The target is a heavy-metal-associated domain-containing protein from Candidatus Jettenia sp. AMX1.

Target sequence: MIKVVHDAGFHTSLPDNLAFRIDNLTSISDAERLRQVLDELPGVTTKDIALDTREVAINYYEGWIRFARKIVKTLEDNGFKAHILTDTIIFETEGMVEVEAHDVRAYLLGVFGVCNSDVGVDTSTIKVVFYRGWTTKEKLIKTIEERGNTKVKQDLWY

Starting minibinder: PVPRLLRMTDEVLADPEPPREMRKSARFLKRILQEGDLTDDEMRAVTGATQQLYRDWRRARAARQ

Backbone model:
Amino acid sequence: MIKVVHDAGFHTSLPDNLAFRIDNLTSISDAERLRQVLDELPGVTTKDIALDTREVAINYYEGWIRFARKIVKTLEDNGFKAHILTDTIIFETEGMVEVEAHDVRAYLLGVFGVCNSDVGVDTSTIKVVFYRGWTTKEKLIKTIEERGNTKVKQDLWY
Amino acid sequence: PVPRLLRMTDEVLADPEPPREMRKSARFLKRILQEGDLTDDEMRAVTGATQQLYRDWRRARAARQ
């Protein structure tokens, strides 16, 4: 019976939004073409296109987030220079010992959407870089507090 | 497993009248399967998504008959 890890991870924790920067998004006609391309993707709803920042946000069918690399490929095949947006959070904590810090880092890197993480034991800080919309501050804090046996005191966004 | 999943997407695409969202899903999933280069997580996701699409399509087709 091989099932539960697959189902549990996919049904309850998957993000339903995604943001891109489109380096060559410069005109209203570009935005209209981008919307047409996105409309051909299953379950995609274009939430916002911002020409001034060259960013687009979409919602999509739960479970499709795992194909974000393939969505980027689709945009590139249609002439858009697309990048999934990232956010960086530095968490200040009450501290943890080296063994706990190692576990926290490993668990954070296992969170879907996390690109990188660094744990500063001496500074009681944890840095997390993640794709915007792939995880949440709340999920990251939960992971840190449960696995680090600590409390997050403050979060600073970059 | 990929050949079987591709057959499922092909059956949906061979239907002259599938629901539009099912047609889009089948095209997207077929392209992903053909491109390859899937992580283990992506492979599990495409497997589940293709199987769910196929079950839903068979149910919808049976309701038309």
């Amino acid at each position: 019976m091989i099932k539960v890890v697959h189902d549990a991870g996919f049904h309850t924790s998957l993000p339903d939004n995604l943001a891109f920067r489109i380096d060559n998004l410069t005109s209203i006609s570009d935005a209209e073409r981008l919307r047409q391309v996105l409309d051909e993707l299953p379950g995609v709803t274009t939430k916002d296109i911002a020409l001034d920042t060259r960013e687009v946000a979409i919602n999509y069918y739960e479970g499709w987030i795992r194909f974000a690399r393939k969505i980027v490929k689709t945009l590139e095949d249609n002439g858009f220079k697309a990048h999934i947006l990232t956010d960086t959070i530095i968490f200040e904590t009450e501290g943890m010992v080296e063994v706990e810090a190692h576990d926290v880092r490993a668990y954070l890197l296992g969170v879907f959407g996390v690109c990188n993480s660094d744990v500063g034991v001496d500074t009681s800080t944890i840095k997390v870089v993640f794709y915007r919309g792939w995880t949440t501050k709340e999920k990251l804090i939960k992971t840190i507090e449960e696995r680090g046996n600590t409390k997050v005191k403050q979060d600073l966004w970059y | 497993p990929v050949p079987r999943l591709l057959r499922m997407t092909d059956e949906v695409l061979a239907d002259p009248e599938p629901p539009r969202e099912m047609r889009k899903s089948a095209r997207f999933l077929k392209r992903i399967l053909q491109e390859g280069d899937l992580t283990d997580d992506e492979m599990r996701a495409v497997t589940g998504a293709t199987q769910q699409l196929y079950r839903d399509w068979r149910r919808a087709r049976a309701a038309r008959q």

All structures and binding effects described here are computed predictions, not measurements.

## Round 1: E35N/E42R

Predicted binding by the E35N/E42R variant falls far behind that of the parent, the best design so far. The binder's Glu35, in helix 2, forms a salt bridge with the target's Lys70, and its Glu42, in helix 3, forms one with the target's Arg69. Asparagine drops one negative charge and arginine reverses the other, which probably suits this basic patch poorly. The variant cannot be placed reliably, and the parent stays.

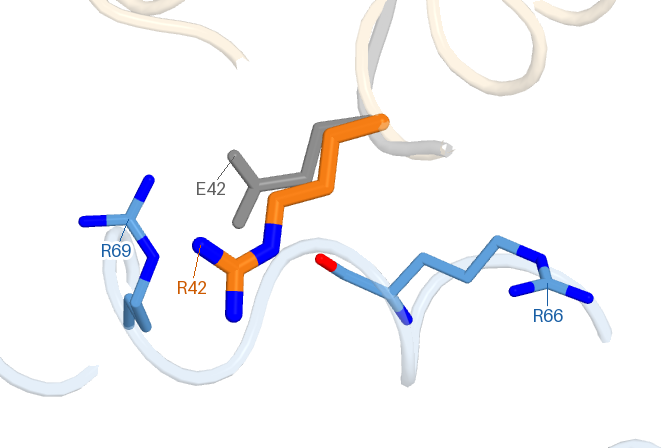
E42R overlaid on the parent's pose near Arg66 and Arg69, with the old side chain gray, the new one orange and target residues blue. In every panel, a dashed line is a polar contact in that particular model; the discussion ignores those that don't recur across predictions.

## Round 2: R20K/T39W

The predicted effect of R20K/T39W on binding is a reduction. In the parent, helix 2's Arg20 pairs with the target's Glu40, while loop residue Thr39 grazes the target's Arg69. Lysine keeps the charge, but tryptophan adds considerable bulk. With no dependable pose, the cause is uncertain, and both replacements are dropped.

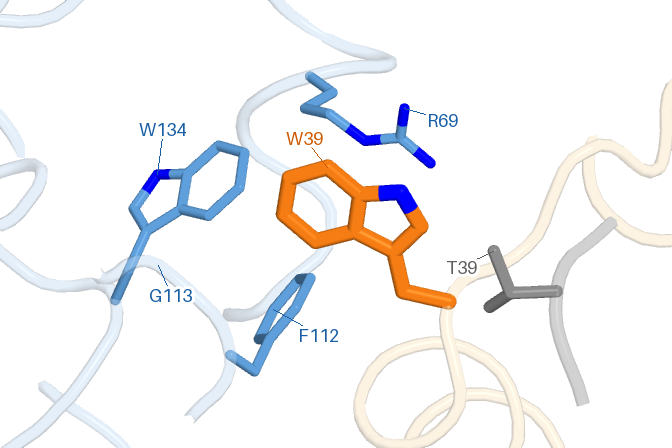
T39W with the target's Arg69, Phe112, Gly113 and Trp134.

## Round 3: K24R/R44T

Here's what K24R/R44T does to this binder: it lowers predicted affinity. The binder's Lys24, in helix 2, hydrogen-bonds to the backbone of target Asp39 and rests against Glu40 and Pro42 beside it. Arg44, in helix 3, has no lasting contact. Arginine at 24 preserves the charge, yet the variant's position is too uncertain to explain the loss. Neither replacement is kept.

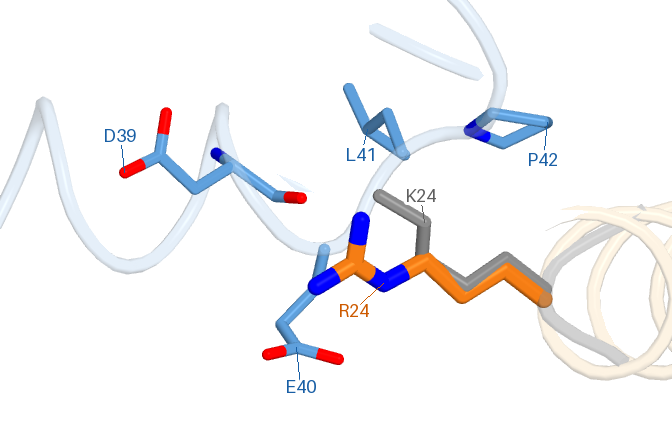
K24R overlaid on the parent's pose, with the target's Asp39, Glu40, Leu41 and Pro42.

## Round 4: R20L/L29Y/G36K

For binding to the target, R20L/L29Y/G36K is predicted to be harmful. Leucine cannot make Arg20's salt bridge to the target's Glu40. Tyrosine enlarges Leu29, which lies against the target's Trp64. Lysine puts a positive charge at loop residue Gly36, whose backbone hydrogen-bonds to the target's Lys70. Any of these could matter, but no convincing pose emerges, and the parent remains.

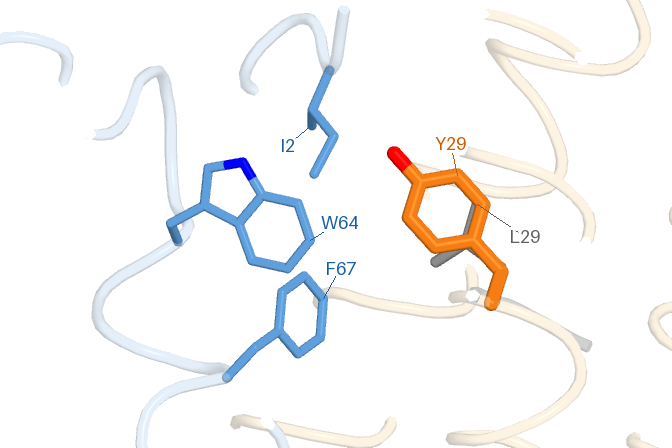
L29Y with the target's Ile2, Trp64 and Phe67.

## Round 5: K24I/G48E/A49M

By the model's reckoning, the K24I/G48E/A49M variant is a much stronger binder than the parent. The binder shifts on the target. Where Lys24 met the target's Asp39, Glu40 and Pro42, Ile24 now sits against its Tyr61. In helix 3, Met49 brushes the target's Gly63, where alanine had no steady contact, and position 48 stays out of contact.

Elsewhere, the binder's Ser25 gains packing and a hydrogen bond with Tyr61, and its Arg27 reaches the target's Pro42. The binder's Glu21 loses its hydrogen bond to the backbone of target Gly43, and its Phe28 leaves the target's Leu41 and Pro42. A nonpolar side chain on the tyrosine ring plausibly favors this arrangement, though the replacements share the credit. All three carry forward.

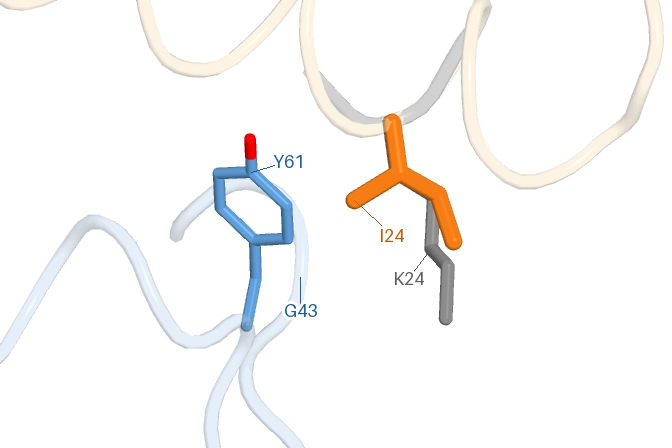
K24I, with the old binder overlaid on the new pose, near the target's Gly43 and Tyr61.

## Round 6: S25A/L38V

The modelled grip of the S25A/L38V variant on the target tightens. In helix 2, Ala25 gives up serine's hydrogen bond to the target's Tyr61 but still packs there, so that bond appears dispensable. In the loop, Val38 skims the target's Phe67, Arg69 and Lys70 just as leucine did. Alanine's preference for helices may help, since the contacts show no obvious gain. This variant becomes the parent.

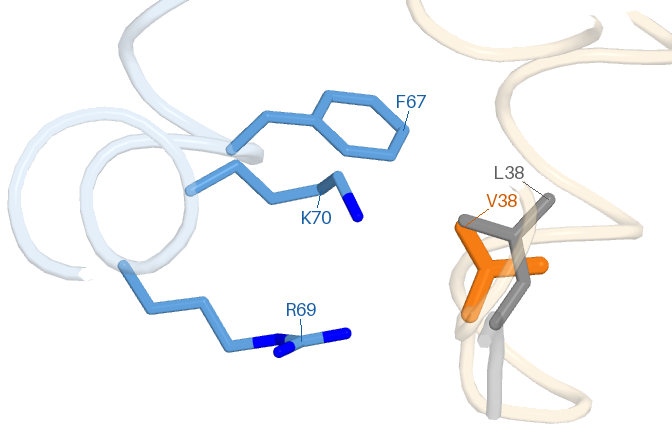
L38V with the target's Phe67, Arg69 and Lys70.

## Round 7: F28M/Q52E

Predicted binding by the F28M/Q52E variant surpasses that of the parent. Met28, in helix 2, touches the same target residues as phenylalanine: Tyr61, Gly63, Trp64 and Phe67. In helix 3, Glu52 comes just within reach of the target's Lys3, where glutamine made no steady contact.

The binder's Ala45 regains packing on the target's Arg66 and Phe67, and its Val46 on Phe67, while its Arg31 leaves the target's Pro42. Flexible methionine may fit among the aromatic rings in a way that lets helix 3 settle closer. Both replacements are kept.

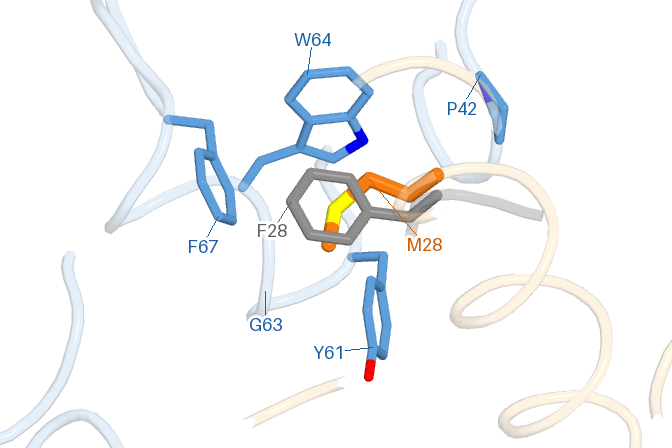
F28M with the target's Pro42, Tyr61, Gly63, Trp64 and Phe67.

## Round 8: A45V/E52A

The predicted effect of A45V/E52A on binding is roughly neutral. Val45 keeps alanine's contacts with the target's Arg66 and Phe67, and Ala52 loses the faint touch on its Lys3. The binder's Asp41 gains a salt bridge to Arg66, but its Arg44 brings a like charge close by, and its Met49 leaves the target's Gly63. These changes may cancel out. The parent is retained.

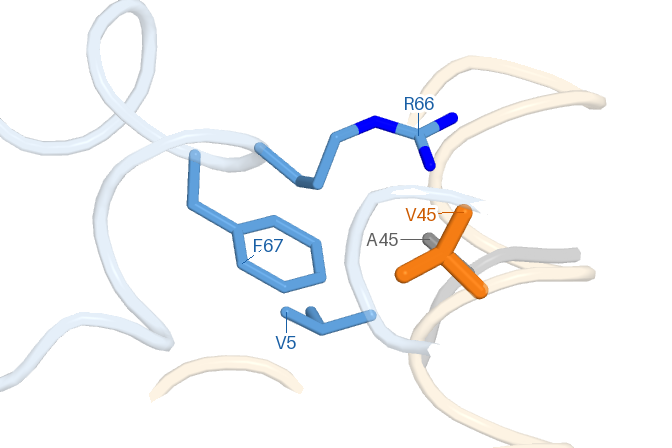
A45V with the target's Val5, Arg66 and Phe67.

## Round 9: E35Y/D37Q/E42W

Here's what E35Y/D37Q/E42W does to this binder: it sharply lowers predicted affinity. In the parent, Glu35 pairs with the target's Lys70, the backbone of loop residue Asp37 hydrogen-bonds to its Arg69, and Glu42 both pairs with Arg69 and lies against its Phe67. Removing all three acids probably undermines the match to this positive surface. The variant finds no reliable pose and is set aside.

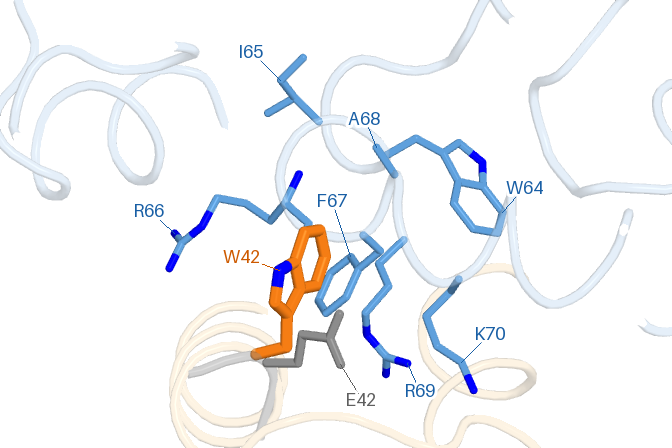
E42W overlaid on the parent's pose, with the target's residues Trp64 through Lys70.

## Round 10: E21V/I24S

For binding to the target, E21V/I24S is predicted to be very harmful. Val21, like the glutamate before it, only grazes the target's Tyr61. Ser24 loses isoleucine's packing on that ring and finds no other partner, although the binder's Arg31 picks up the target's Pro42. The lost nonpolar contact is the likelier cause, in line with round 5. The parent stands.

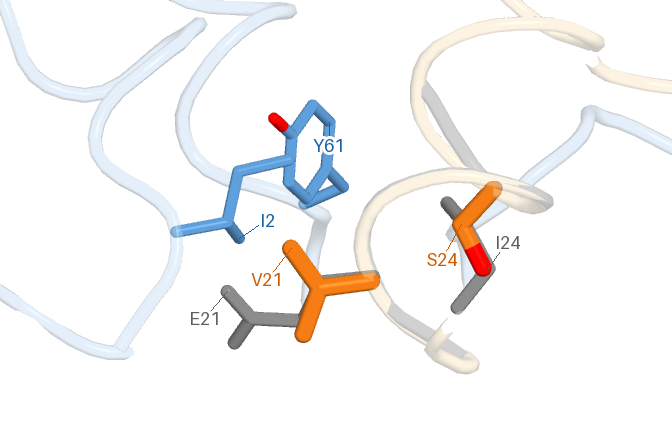
E21V/I24S, with the old binder overlaid on the new pose, near the target's Ile2 and Tyr61.

## Round 11: D37E/E42M

By the model's reckoning, the D37E/E42M variant is a far weaker binder than the parent. Glu37 forms a salt bridge with the target's Lys73 in place of the backbone hydrogen bond to its Arg69. Met42 lies against the target's Phe67 and Lys70 but cannot pair with Arg69. The new contacts apparently do not make up for letting go of that arginine, and neither replacement carries forward.

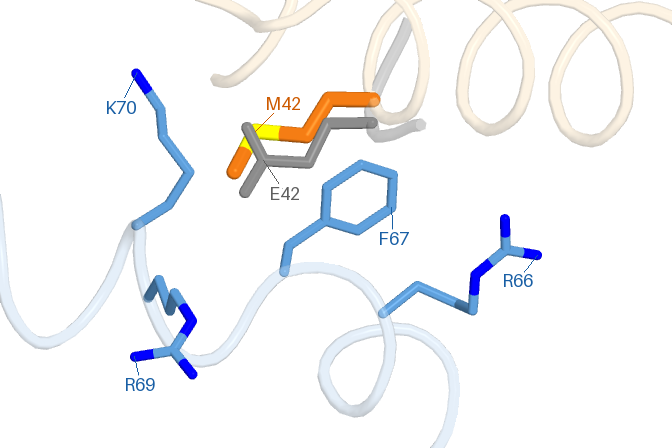
E42M with the target's Arg66, Phe67, Arg69 and Lys70.

## Round 12: E35H/E42D/E48Y

The modelled grip of the E35H/E42D/E48Y variant loosens greatly. His35 loses the salt bridge to the target's Lys70. Asp42 keeps its charge but pairs with the target's Arg66, leaving Arg69 and Phe67. Position 48 remains out of contact. A negative charge at 42 thus seems insufficient to hold the original arrangement, at least without Glu35. The parent is unchanged.

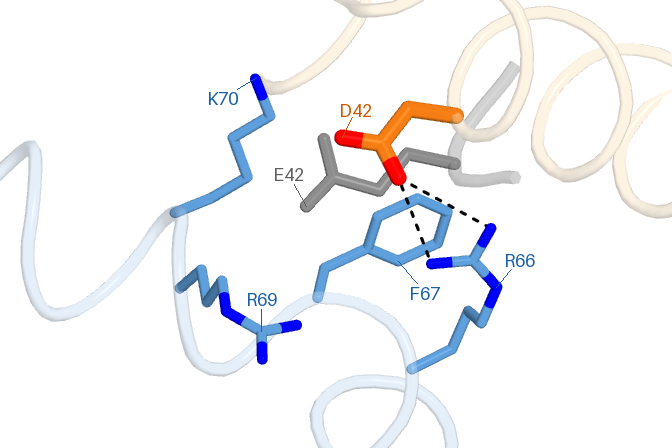
E42D with the target's Arg66, Phe67, Arg69 and Lys70.

## Round 13: M28F/V46E

Predicted binding by the M28F/V46E variant trails the parent's by a wide margin. Phe28 keeps methionine's target partners, and Glu46, in helix 3, still meets the target's Phe67. However, the pose shifts: the binder's Ala45 and Met49 leave Phe67, Met49 also leaves the target's Gly63, and Arg31 gains the target's Pro42. A charge against an aromatic face may be costly, and the returning phenylalanine may unseat helix 3. Both are discarded.

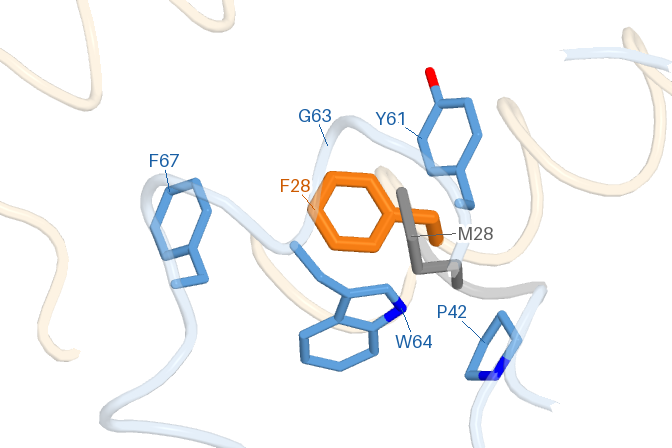
M28F with the target's Pro42, Tyr61, Gly63, Trp64 and Phe67.

## Round 14: E21I/E42L

The predicted effect of E21I/E42L on binding is a large reduction. The binder's Glu21 has only a glancing contact with the target's Tyr61, so suspicion falls more on position 42. Leucine could in principle cover the target's Phe67, but cannot form a salt bridge with its Arg69. No trustworthy pose is available to check this, and the parent stays.

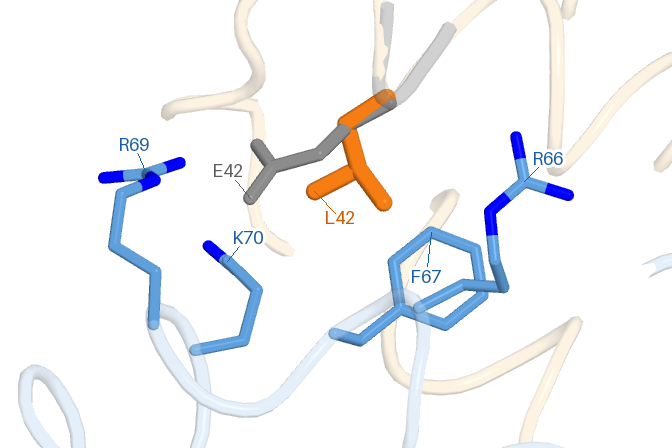
E42L overlaid on the parent's pose, with the target's Arg66, Phe67, Arg69 and Lys70.

## Round 15: T39Q/E42D

Here's what T39Q/E42D does to this binder: it cuts predicted affinity steeply. Gln39 brushes the target's Arg69 as threonine did, and this time Asp42 keeps both the Arg69 salt bridge and the contact with the target's Phe67. Farther along helix 3, though, Ala45 loses Phe67 and Met49 loses the target's Gly63. Perhaps the shorter acid reaches its partner at the expense of that packing. The variant is not kept.

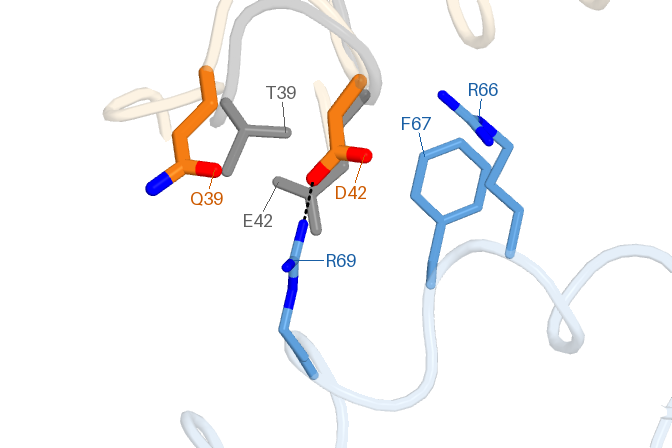
T39Q/E42D, with the old binder overlaid on the new pose, near the target's Arg66, Phe67 and Arg69.

## Round 16: A25Q/I32V

For binding to the target, A25Q/I32V is predicted to be strongly detrimental. Gln25 packs against the target's Tyr61 and adds a hydrogen bond to it, while Val32, also in helix 2, still touches the target's Phe67. The contacts alone do not explain the drop. Glutamine may crowd the tyrosine, or valine may cover Phe67 less fully than isoleucine. The parent remains.

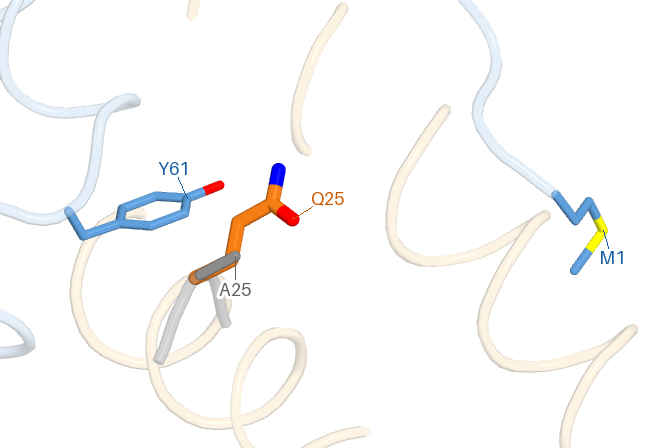
A25Q with the target's Met1 and Tyr61.

## Round 17: A25F/A45T

By the model's reckoning, the A25F/A45T variant binds much more weakly than the parent. Both alanines lie directly on the target, Ala25 on Tyr61 and Ala45 on Arg66 and Phe67. Valine, similar in size to threonine, was tolerated at 45 in round 8, so bulk at 25 is the likelier problem, though threonine's polarity could contribute. The pose is unresolved, and both replacements are dropped.

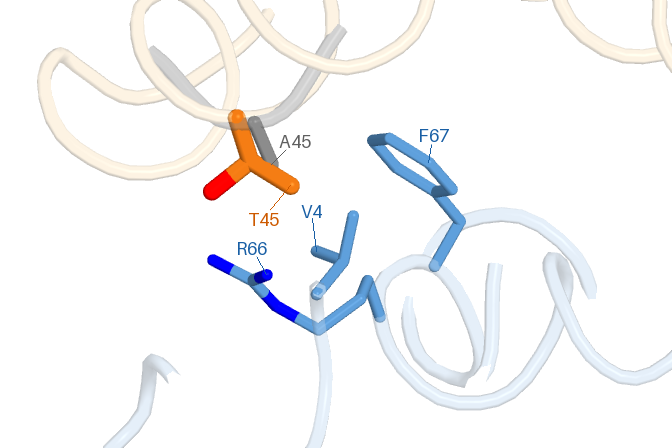
A45T overlaid on the parent's pose, with the target's Val4, Arg66 and Phe67.

## Round 18: L29Y/E42T

The modelled grip of the L29Y/E42T variant slackens drastically. The binder's Leu29 has no steady target contact in this parent, though tyrosine could disturb helix 2's surroundings. Threonine at 42 lacks both the charge and the reach that glutamate uses to engage the target's Arg69 and Phe67. The model cannot dock the variant with confidence, and the parent is retained.

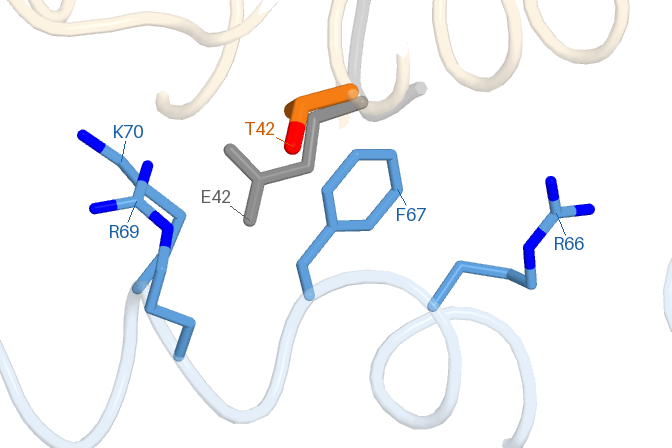
E42T overlaid on the parent's pose, with the target's Arg66, Phe67, Arg69 and Lys70.

## What this target wants

The best design comes from round 7 and carries K24I/S25A/F28M/L38V/G48E/A49M/Q52E. Its interface is modelled with confidence, and its predicted binding is far stronger than that of the starting design.

Final sequence: PVPRLLRMTDEVLADPEPPREMRIAARMLKRILQEGDVTDDEMRAVTEMTQELYRDWRRARAARQ

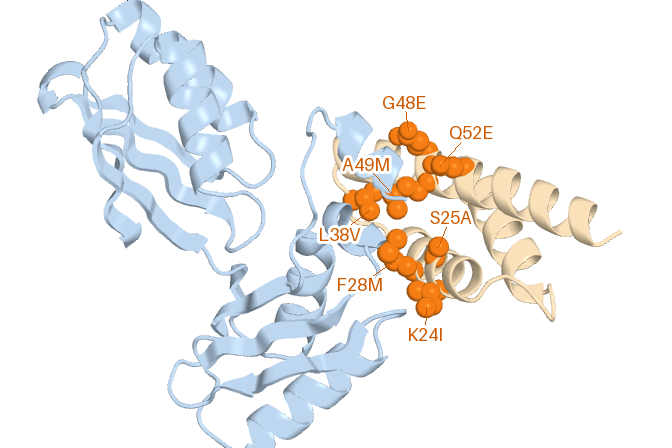
The whole final complex, with the target pale blue, the binder pale orange and the side chains that differ from the start as orange spheres.

The predictions favor nonpolar side chains over the target's Tyr61, Gly63, Trp64 and Phe67. From the binder's helix 2, that means isoleucine at 24 and a small alanine at 25 against Tyr61, flexible methionine at 28 across the patch, and isoleucine at 32 on Phe67. Helix 3 completes the cover with alanine or valine at 45, valine at 46 and methionine at 49. The binder's Arg27 and Arg31 rest on the target's Pro42 and Leu41, respectively.

They also favor acids facing the target's basic residues: Glu35 for Lys70 and Glu42 for Arg69, supported by backbone hydrogen bonds from the binder's Gly36 and Asp37. Every variant that replaces Glu42, even with aspartate, has much weaker predicted binding, which suggests that length matters along with charge.

The changes to avoid appear to be losing those glutamates, putting a small polar residue at 24, enlarging 25 and placing a charge at 46. Because replacements always came in groups, each of these preferences is an inference rather than an isolated effect.